# Fitting a minibinder to a Klebsiella fimbrial protein

Let's begin with the surface we are covering. Our target, a fimbrial protein from Klebsiella pneumoniae, presents an exposed strand edge with a helix on either side. One helix is rich in arginine, while the other offers leucines.

Here is the target: MKRIVVYLPDDPLWMLTTLRRAARLLDEALPPLPMLILSRSPAIWLWQTLLYQVSHPDRLHNVHTAPADLSCAELAHRLENAPRLERLAGEAALIHGKRVVGLTHAELKVILALLQGQTIGEQAQRLGLSQKTLYTQRLAGVKKLVECHPHLAPAFRARCRAHPQTH

And here is our starting minibinder, 72 residues long: MSRLPVRVEAFREDGFNFYLFRSDDAIVLVSAGDDPDDPSAPVEIRRTDDGYEIHASSNPAKLLEAARELSR

This is the structural model for those sequences.
Amino acid sequence: MKRIVVYLPDDPLWMLTTLRRAARLLDEALPPLPMLILSRSPAIWLWQTLLYQVSHPDRLHNVHTAPADLSCAELAHRLENAPRLERLAGEAALIHGKRVVGLTHAELKVILALLQGQTIGEQAQRLGLSQKTLYTQRLAGVKKLVECHPHLAPAFRARCRAHPQTH
Amino acid sequence: MSRLPVRVEAFREDGFNFYLFRSDDAIVLVSAGDDPDDPSAPVEIRRTDDGYEIHASSNPAKLLEAARELSR
């Protein structure tokens, strides 16, 4: 059975750009195809983030997830038997409450701009938004990302230091 | 360095390079950087006369193994 496989890397820039592209592919694919996302992201974070990025949320019922560190044999098995992302996210919400931990569309855009070294001022001019609005989105998005991905925190900090654009 | 499935689509979007590796059983989405000196780039893909070569510092071996299994 044909499906789309997406690998989310352990780098915050490449993880987020790949996830955004995967959301666009869900919206664009004709015919719609099942998707398997190989990820270290918590299911609830991944589910909520995708919900904010897609135009057709009904296509998310065919999204599945599996760990990023599978062997080839394990991957071949999971192509047919990986759990649905919606089910895993729902189970996590029952255990830990229904907090909003995913990145909104605005938060994703601001964090990608940050990781690429754009200043708040440059982004405000490009998007027609106040710097206060962008700073608020940045703080919220960074908190959500780091809390759900402690393994990415060193790479995140390293990219931010490479672009010393404070204030 | 391993070869991947025969059909490859390459495109650029929002300043990032993406590749779709198409086989009979799967489509594999990969992002790649243009800068070979960026140690955090997950995958670098170079065009050759015969197709594409993949060079990476991240988990490319798992992607290549998965593509190979899907191509069998």

The binder's fourth strand pairs with the target's backbone at R3 and V5. Its sheet lies over the target helix carrying W14, T17, R20, R21 and R24, and its own helix reaches target Y7, L75 and L79.

Every structure and binding effect here is computed, and none is measured. Each step makes replacements in the working design, the best binder so far, and is judged against it.

## 1. D14F

Consider D14F. Relative to the starting design, the predicted affinity is lowered. Binder D14 sits in a loop, where it forms salt bridges with target R20 and R24. Phenylalanine has no charge to offer those arginines, which probably explains the loss, although the variant yields no reliable pose to inspect. We keep the aspartate.

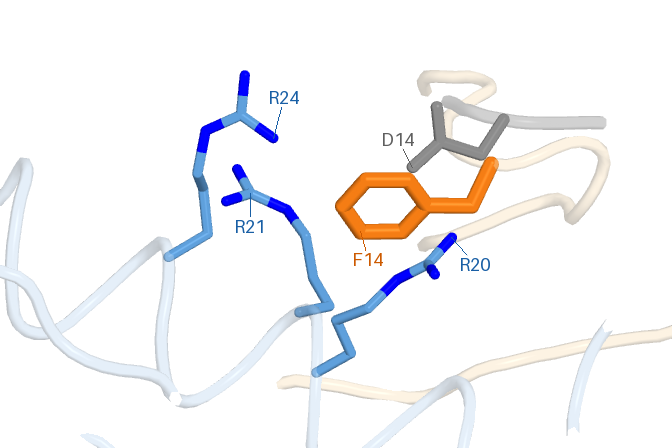
D14F beside target R20, R21 and R24, with the old side chain gray, the new one orange and target residues blue. In every panel, a dashed line is a polar contact in that particular model; the discussion ignores those that don't recur across predictions.

## 2. L63V

With L63V, the binder is predicted to hold the target more tightly. In the binder's helix, L63 rests against target Y7, whereas valine meets target V5 and L75. Binder L29 also gains a backbone hydrogen bond to target Y7, though binder S31 loses its bond to target T18. The shorter side chain may let the helix settle more snugly onto hydrophobic surface. L63V joins the working design.

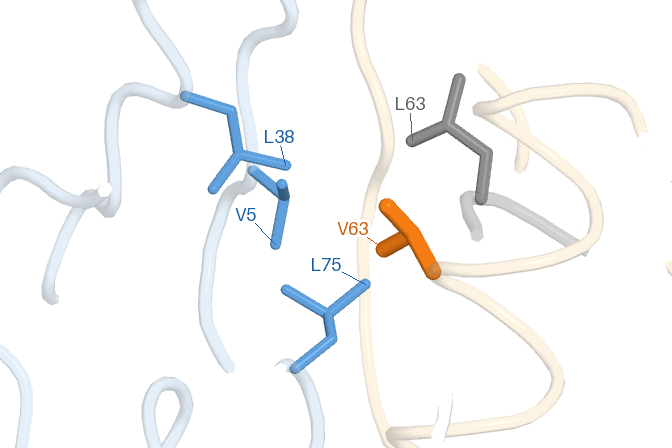
L63V with target V5, L38 and L75, the old binder laid onto the new pose.

## 3. F16A

The computed verdict on F16A is greatly reduced binding. From the binder's third strand, F16 covers target L13, T17 and Q116. Alanine leaves only a methyl group in place of that ring, and the complex can no longer be modelled with confidence. Lost packing is the likely cause, and F16 stays.

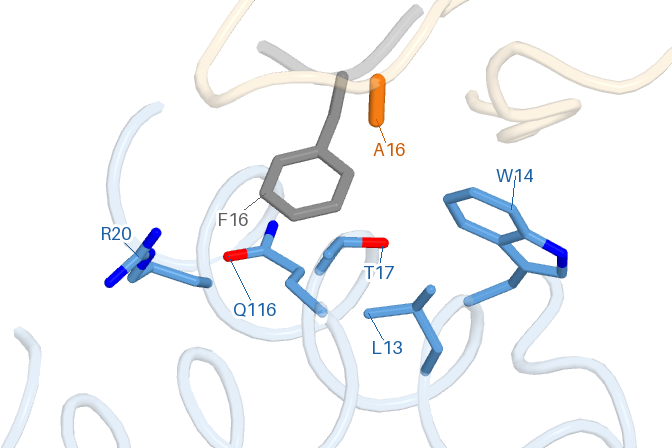
F16A among target L13, W14, T17, R20 and Q116.

## 4. A32S/L70M

Next comes A32S/L70M, predicted to be an improved binder. In a binder loop, A32 has no consistent contact, and serine just grazes target W14. In the binder's helix, flexible methionine keeps leucine's contacts with target L79 and E80 but leaves A76.

Binder S31 regains its hydrogen bond to target T18 and binder S40 bonds to target W14, while binder L29 loses its bond to target Y7. We cannot tell which replacement helps, and both go forward.

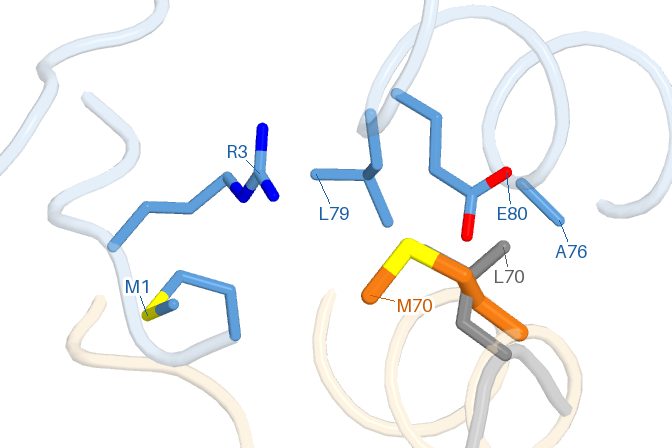
L70M with target M1, R3, A76, L79 and E80.

## 5. F16V

For the mutant F16V, modelled binding is diminished. Valine still touches target L13, W14 and T17, but lacks the ring's reach to Q116. Nearby contacts shift too: binder D14 gains a hydrogen bond to target Q116 but loses its salt bridge with target R24. Being hydrophobic is apparently not enough here, so we retain phenylalanine.

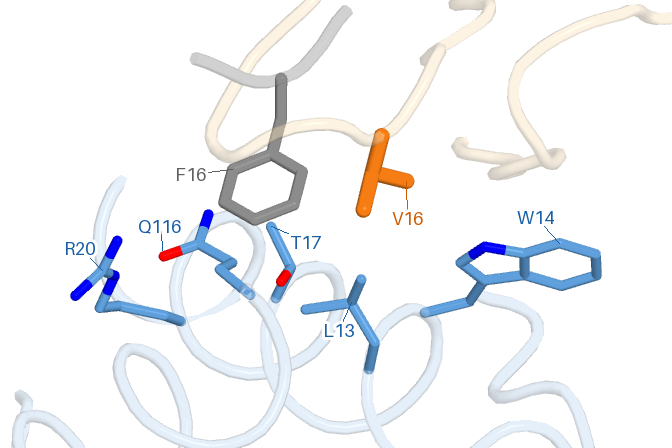
F16V among target L13, W14, T17, R20 and Q116.

## 6. F18L

On F18L, the prediction is binding much weaker than the working design's. F18, also on the binder's third strand, lies against target T17 and R21. A flat aromatic ring can suit an arginine's long side chain and planar charged tip, and branched leucine may be a poor substitute. With no trustworthy pose for the variant, that remains an inference. We leave F18 alone.

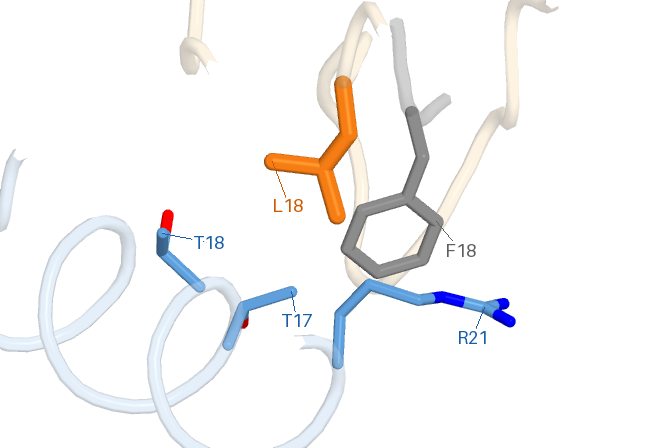
F18L beside target T17, T18 and R21.

## 7. A67Y

Now consider A67Y. The predicted affinity is neither appreciably raised nor lowered. On the binder's helix, A67 only brushes target L79, while tyrosine settles against both V5 and L79. Meanwhile, binder I27 loses contact with target I4. There seems to be room for a ring, but extra contact need not bring an advantage. We stay with alanine.

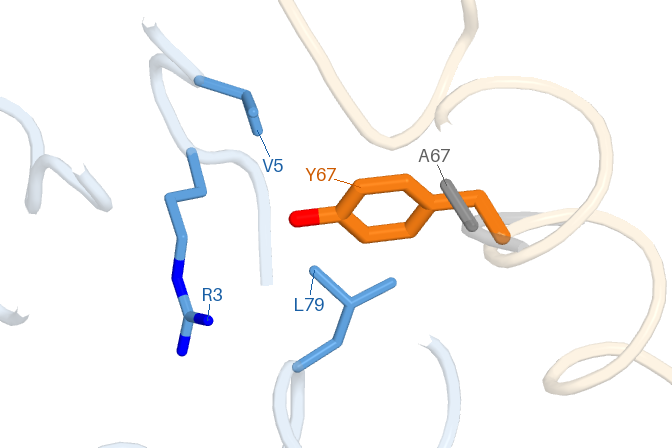
A67Y near target R3, V5 and L79.

## 8. F18L/P60Y

With F18L/P60Y, the binder is expected to hold the target far more loosely. Again we remove the ring facing target T17 and R21, and again the pose is uncertain. P60, in the binder's helix, has no lasting target contact to lose. Since F18L alone costs so much, we learn only that tyrosine at 60 does not rescue it. Neither replacement is kept.

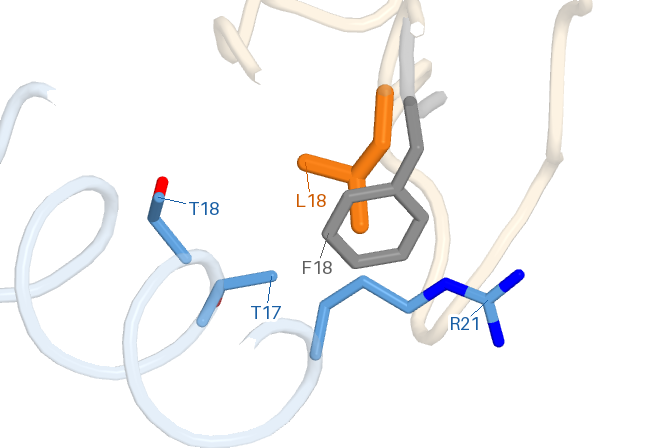
The F18L replacement of this pair, with target T17, T18 and R21.

## 9. F16H

For F16H, the computed verdict is reduced binding. Histidine keeps a ring against target W14 and T17 and makes a hydrogen bond to Q116, but gives up L13. That bond evidently does not make up the difference. Taken with alanine and valine, this suggests that binder position 16 needs both size and hydrophobicity. Phenylalanine remains.

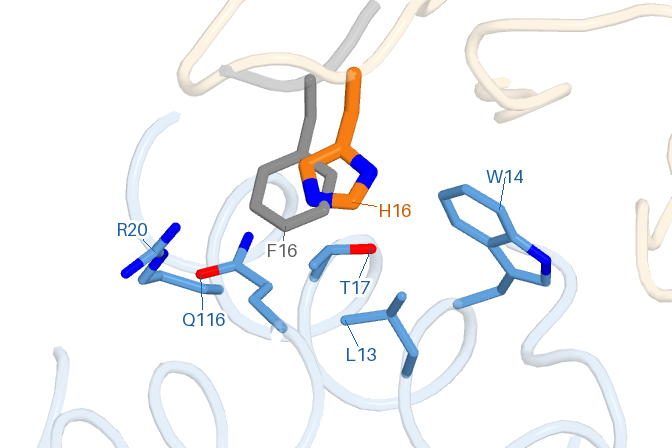
F16H among target L13, W14, T17, R20 and Q116.

## 10. E65P

The E65P variant comes out as a severely impaired binder in the prediction. Binder E65 leans on target C72 from well inside the binder's helix. Proline lacks the backbone hydrogen that a helix needs there, so the damage may be to the helix itself. No dependable pose emerges, and we discard the replacement.

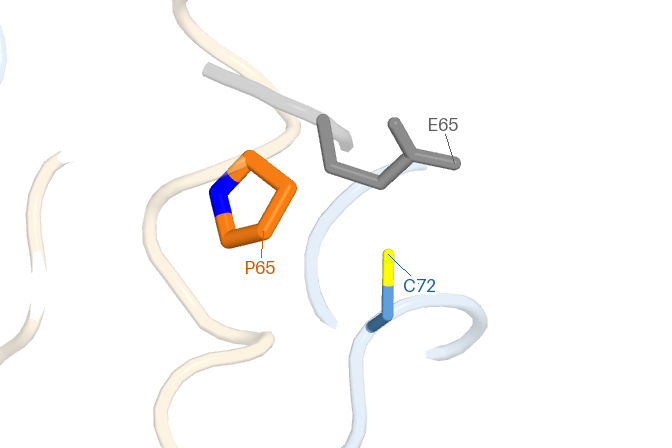
E65P near target C72, the variant laid onto the earlier design's pose.

## 11. F11I

In the mutant F11I, predicted binding is diminished. From the binder's second strand, F11 lies against target R21, which isoleucine scarcely reaches. Binder L29 also loses contact with target T18. As at binder position 18, this arginine seems to prefer an aromatic neighbor to an aliphatic one. We keep F11.

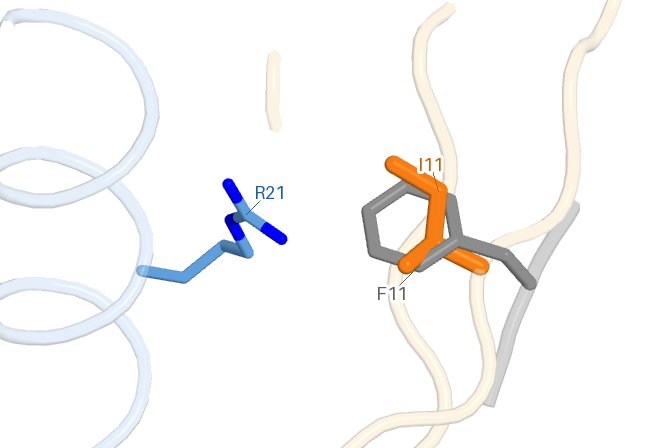
F11I beside target R21.

## 12. N59P

On N59P, the computed call is improved binding. Binder N59 both touches target Y7 and hydrogen-bonds to it. Proline keeps only the packing, while binder L29 recovers its backbone bond to Y7.

Why might proline suit this place and not position 65? Position 59 is at the start of the binder's helix, where the missing backbone hydrogen costs little and rigidity can help. Its ring also makes a good partner for tyrosine. We carry N59P forward.

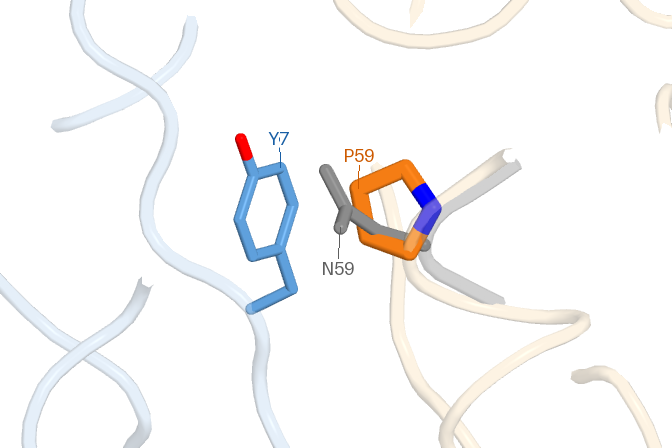
N59P beside target Y7.

## 13. L29F/S31V

Consider L29F/S31V, both on the binder's fourth strand. The predicted affinity is sharply lowered. Binder L29 nestles against target V6, T18, R21 and A22. Phenylalanine keeps only T18 and R21 of these, and the backbone bond to target Y7 goes. Valine at binder position 31 touches target W14 and T18 but cannot make serine's hydrogen bond to T18. Crowding, the lost polar contact or both could be responsible, and we drop the pair.

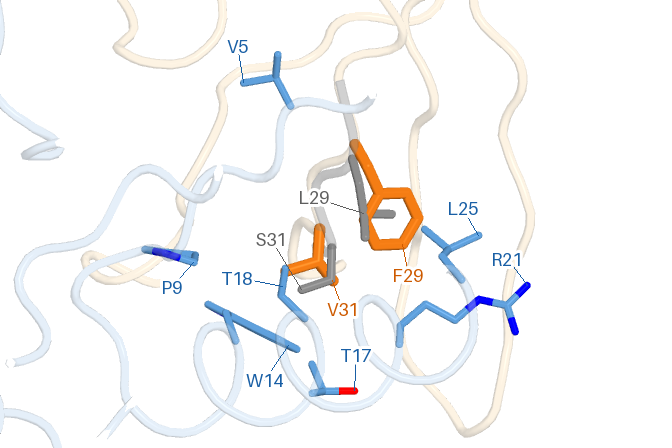
L29F/S31V with target V5, P9, W14, T17, T18, R21 and L25.

## 14. A26R

With A26R, the binder is predicted to grip the target much more loosely. A26, on the binder's fourth strand, makes glancing contact with target K2 and R3. Arginine would bring a long, positive side chain toward two others, so repulsion or crowding is plausible, though the pose is too uncertain to tell. The replacement is set aside.

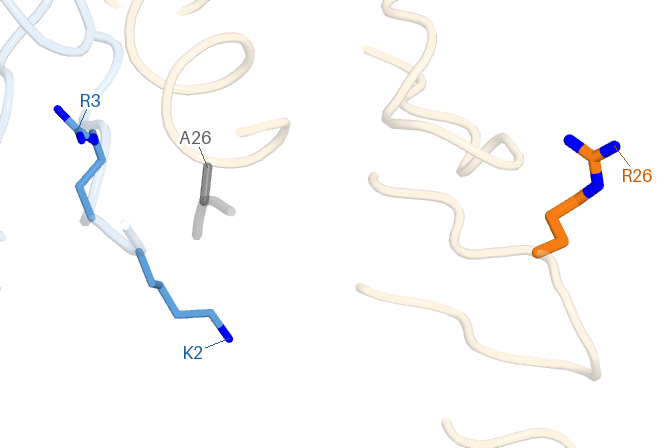
A26R near target K2 and R3, the variant laid onto the earlier design's pose.

## 15. F16V

The verdict on F16V, now in a design carrying N59P, is again reduced binding in the prediction. This time valine touches target W14 and T17 but misses both L13 and Q116. The preference for the large ring appears to hold in both backgrounds, and binder F16 stays.

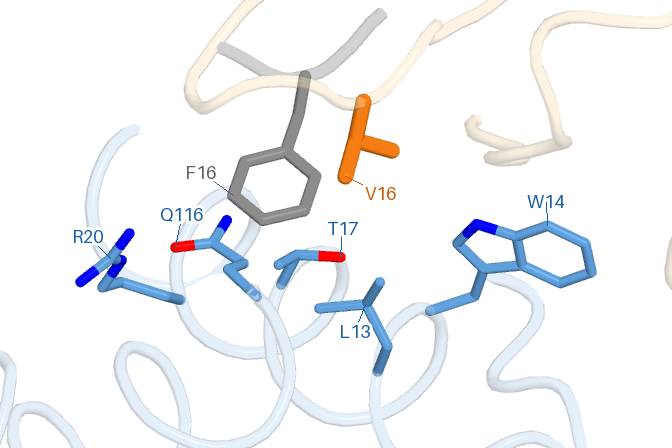
F16V in the N59P background, with target L13, W14, T17, R20 and Q116.

## 16. A26V/E69Q

Our next entry, A26V/E69Q, is modelled as an improved binder. Where binder A26 skims target K2 and R3, valine packs against V5, adding hydrophobic contact without arginine's charge or length. In the binder's helix, E69 has no stable contact, and neutral glutamine lightly touches target C72, A73 and A76. Either replacement could supply the gain, and both enter the working design.

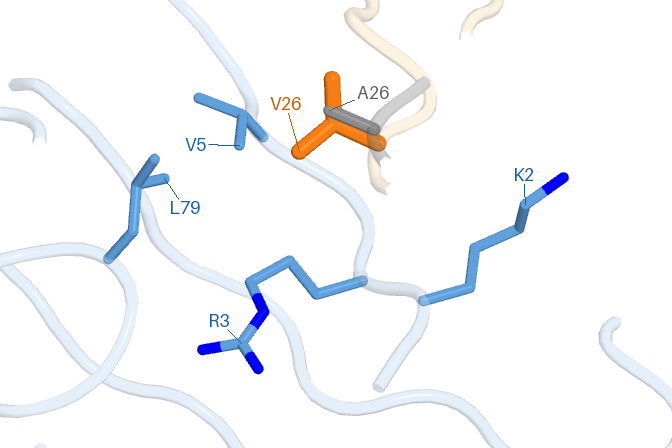
A26V with target K2, R3, V5 and L79.

## 17. D24G

For the mutant D24G, computed binding is diminished. D24, in a binder loop, only just meets target K2, and glycine makes no persistent contact. Binder D25 picks up contacts with target M1 and K2, but binder S23 loses its hydrogen bond to target K2, and binder V26 leaves target V5. Glycine may loosen the turn, and it removes a negative charge near a lysine. We keep D24.

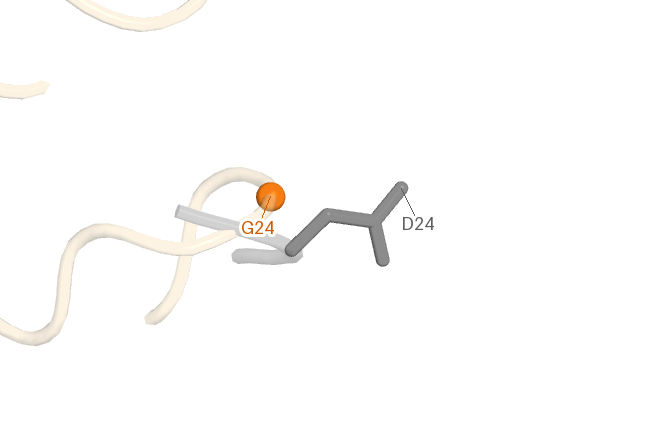
D24G, with no target residue close enough to be drawn.

## What this target wants

The best design comes from step 16 and carries A26V/A32S/N59P/L63V/E69Q/L70M. It is predicted to bind far better than the start, with a confidently modelled interface.

Here is its sequence: MSRLPVRVEAFREDGFNFYLFRSDDVIVLVSSGDDPDDPSAPVEIRRTDDGYEIHASSPPAKVLEAARQMSR

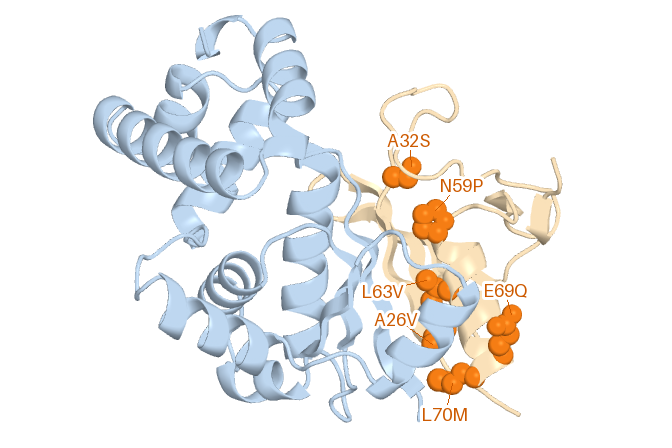
The whole final complex, with the target pale blue, the binder pale orange and side chains that differ from the start as orange spheres.

Along the target's arginine-rich helix, the predictions favor aromatic rings and acids. They favor phenylalanine at binder positions 11 and 18 against target R21, and at 16 over target L13, W14, T17 and Q116. Binder E13 and D14 supply the salt bridges to the arginines.

At the target's strand edge, they favor keeping the backbone pairing through binder D25, I27 and L29, with leucine at 29, serine at 31 and aspartate at 24. In the binder's helix, they favor proline at 59 against target Y7 and compact valine at 63 against target V5 and L75. Binder V26, S32, Q69 and M70 have support only in pairs.

The predictions argue against shrinking the phenylalanines, removing the charge at 14, enlarging 29 and 31 together, or putting glycine at 24. They also disfavor arginine beside target K2 and R3, and proline deep within the binder's helix.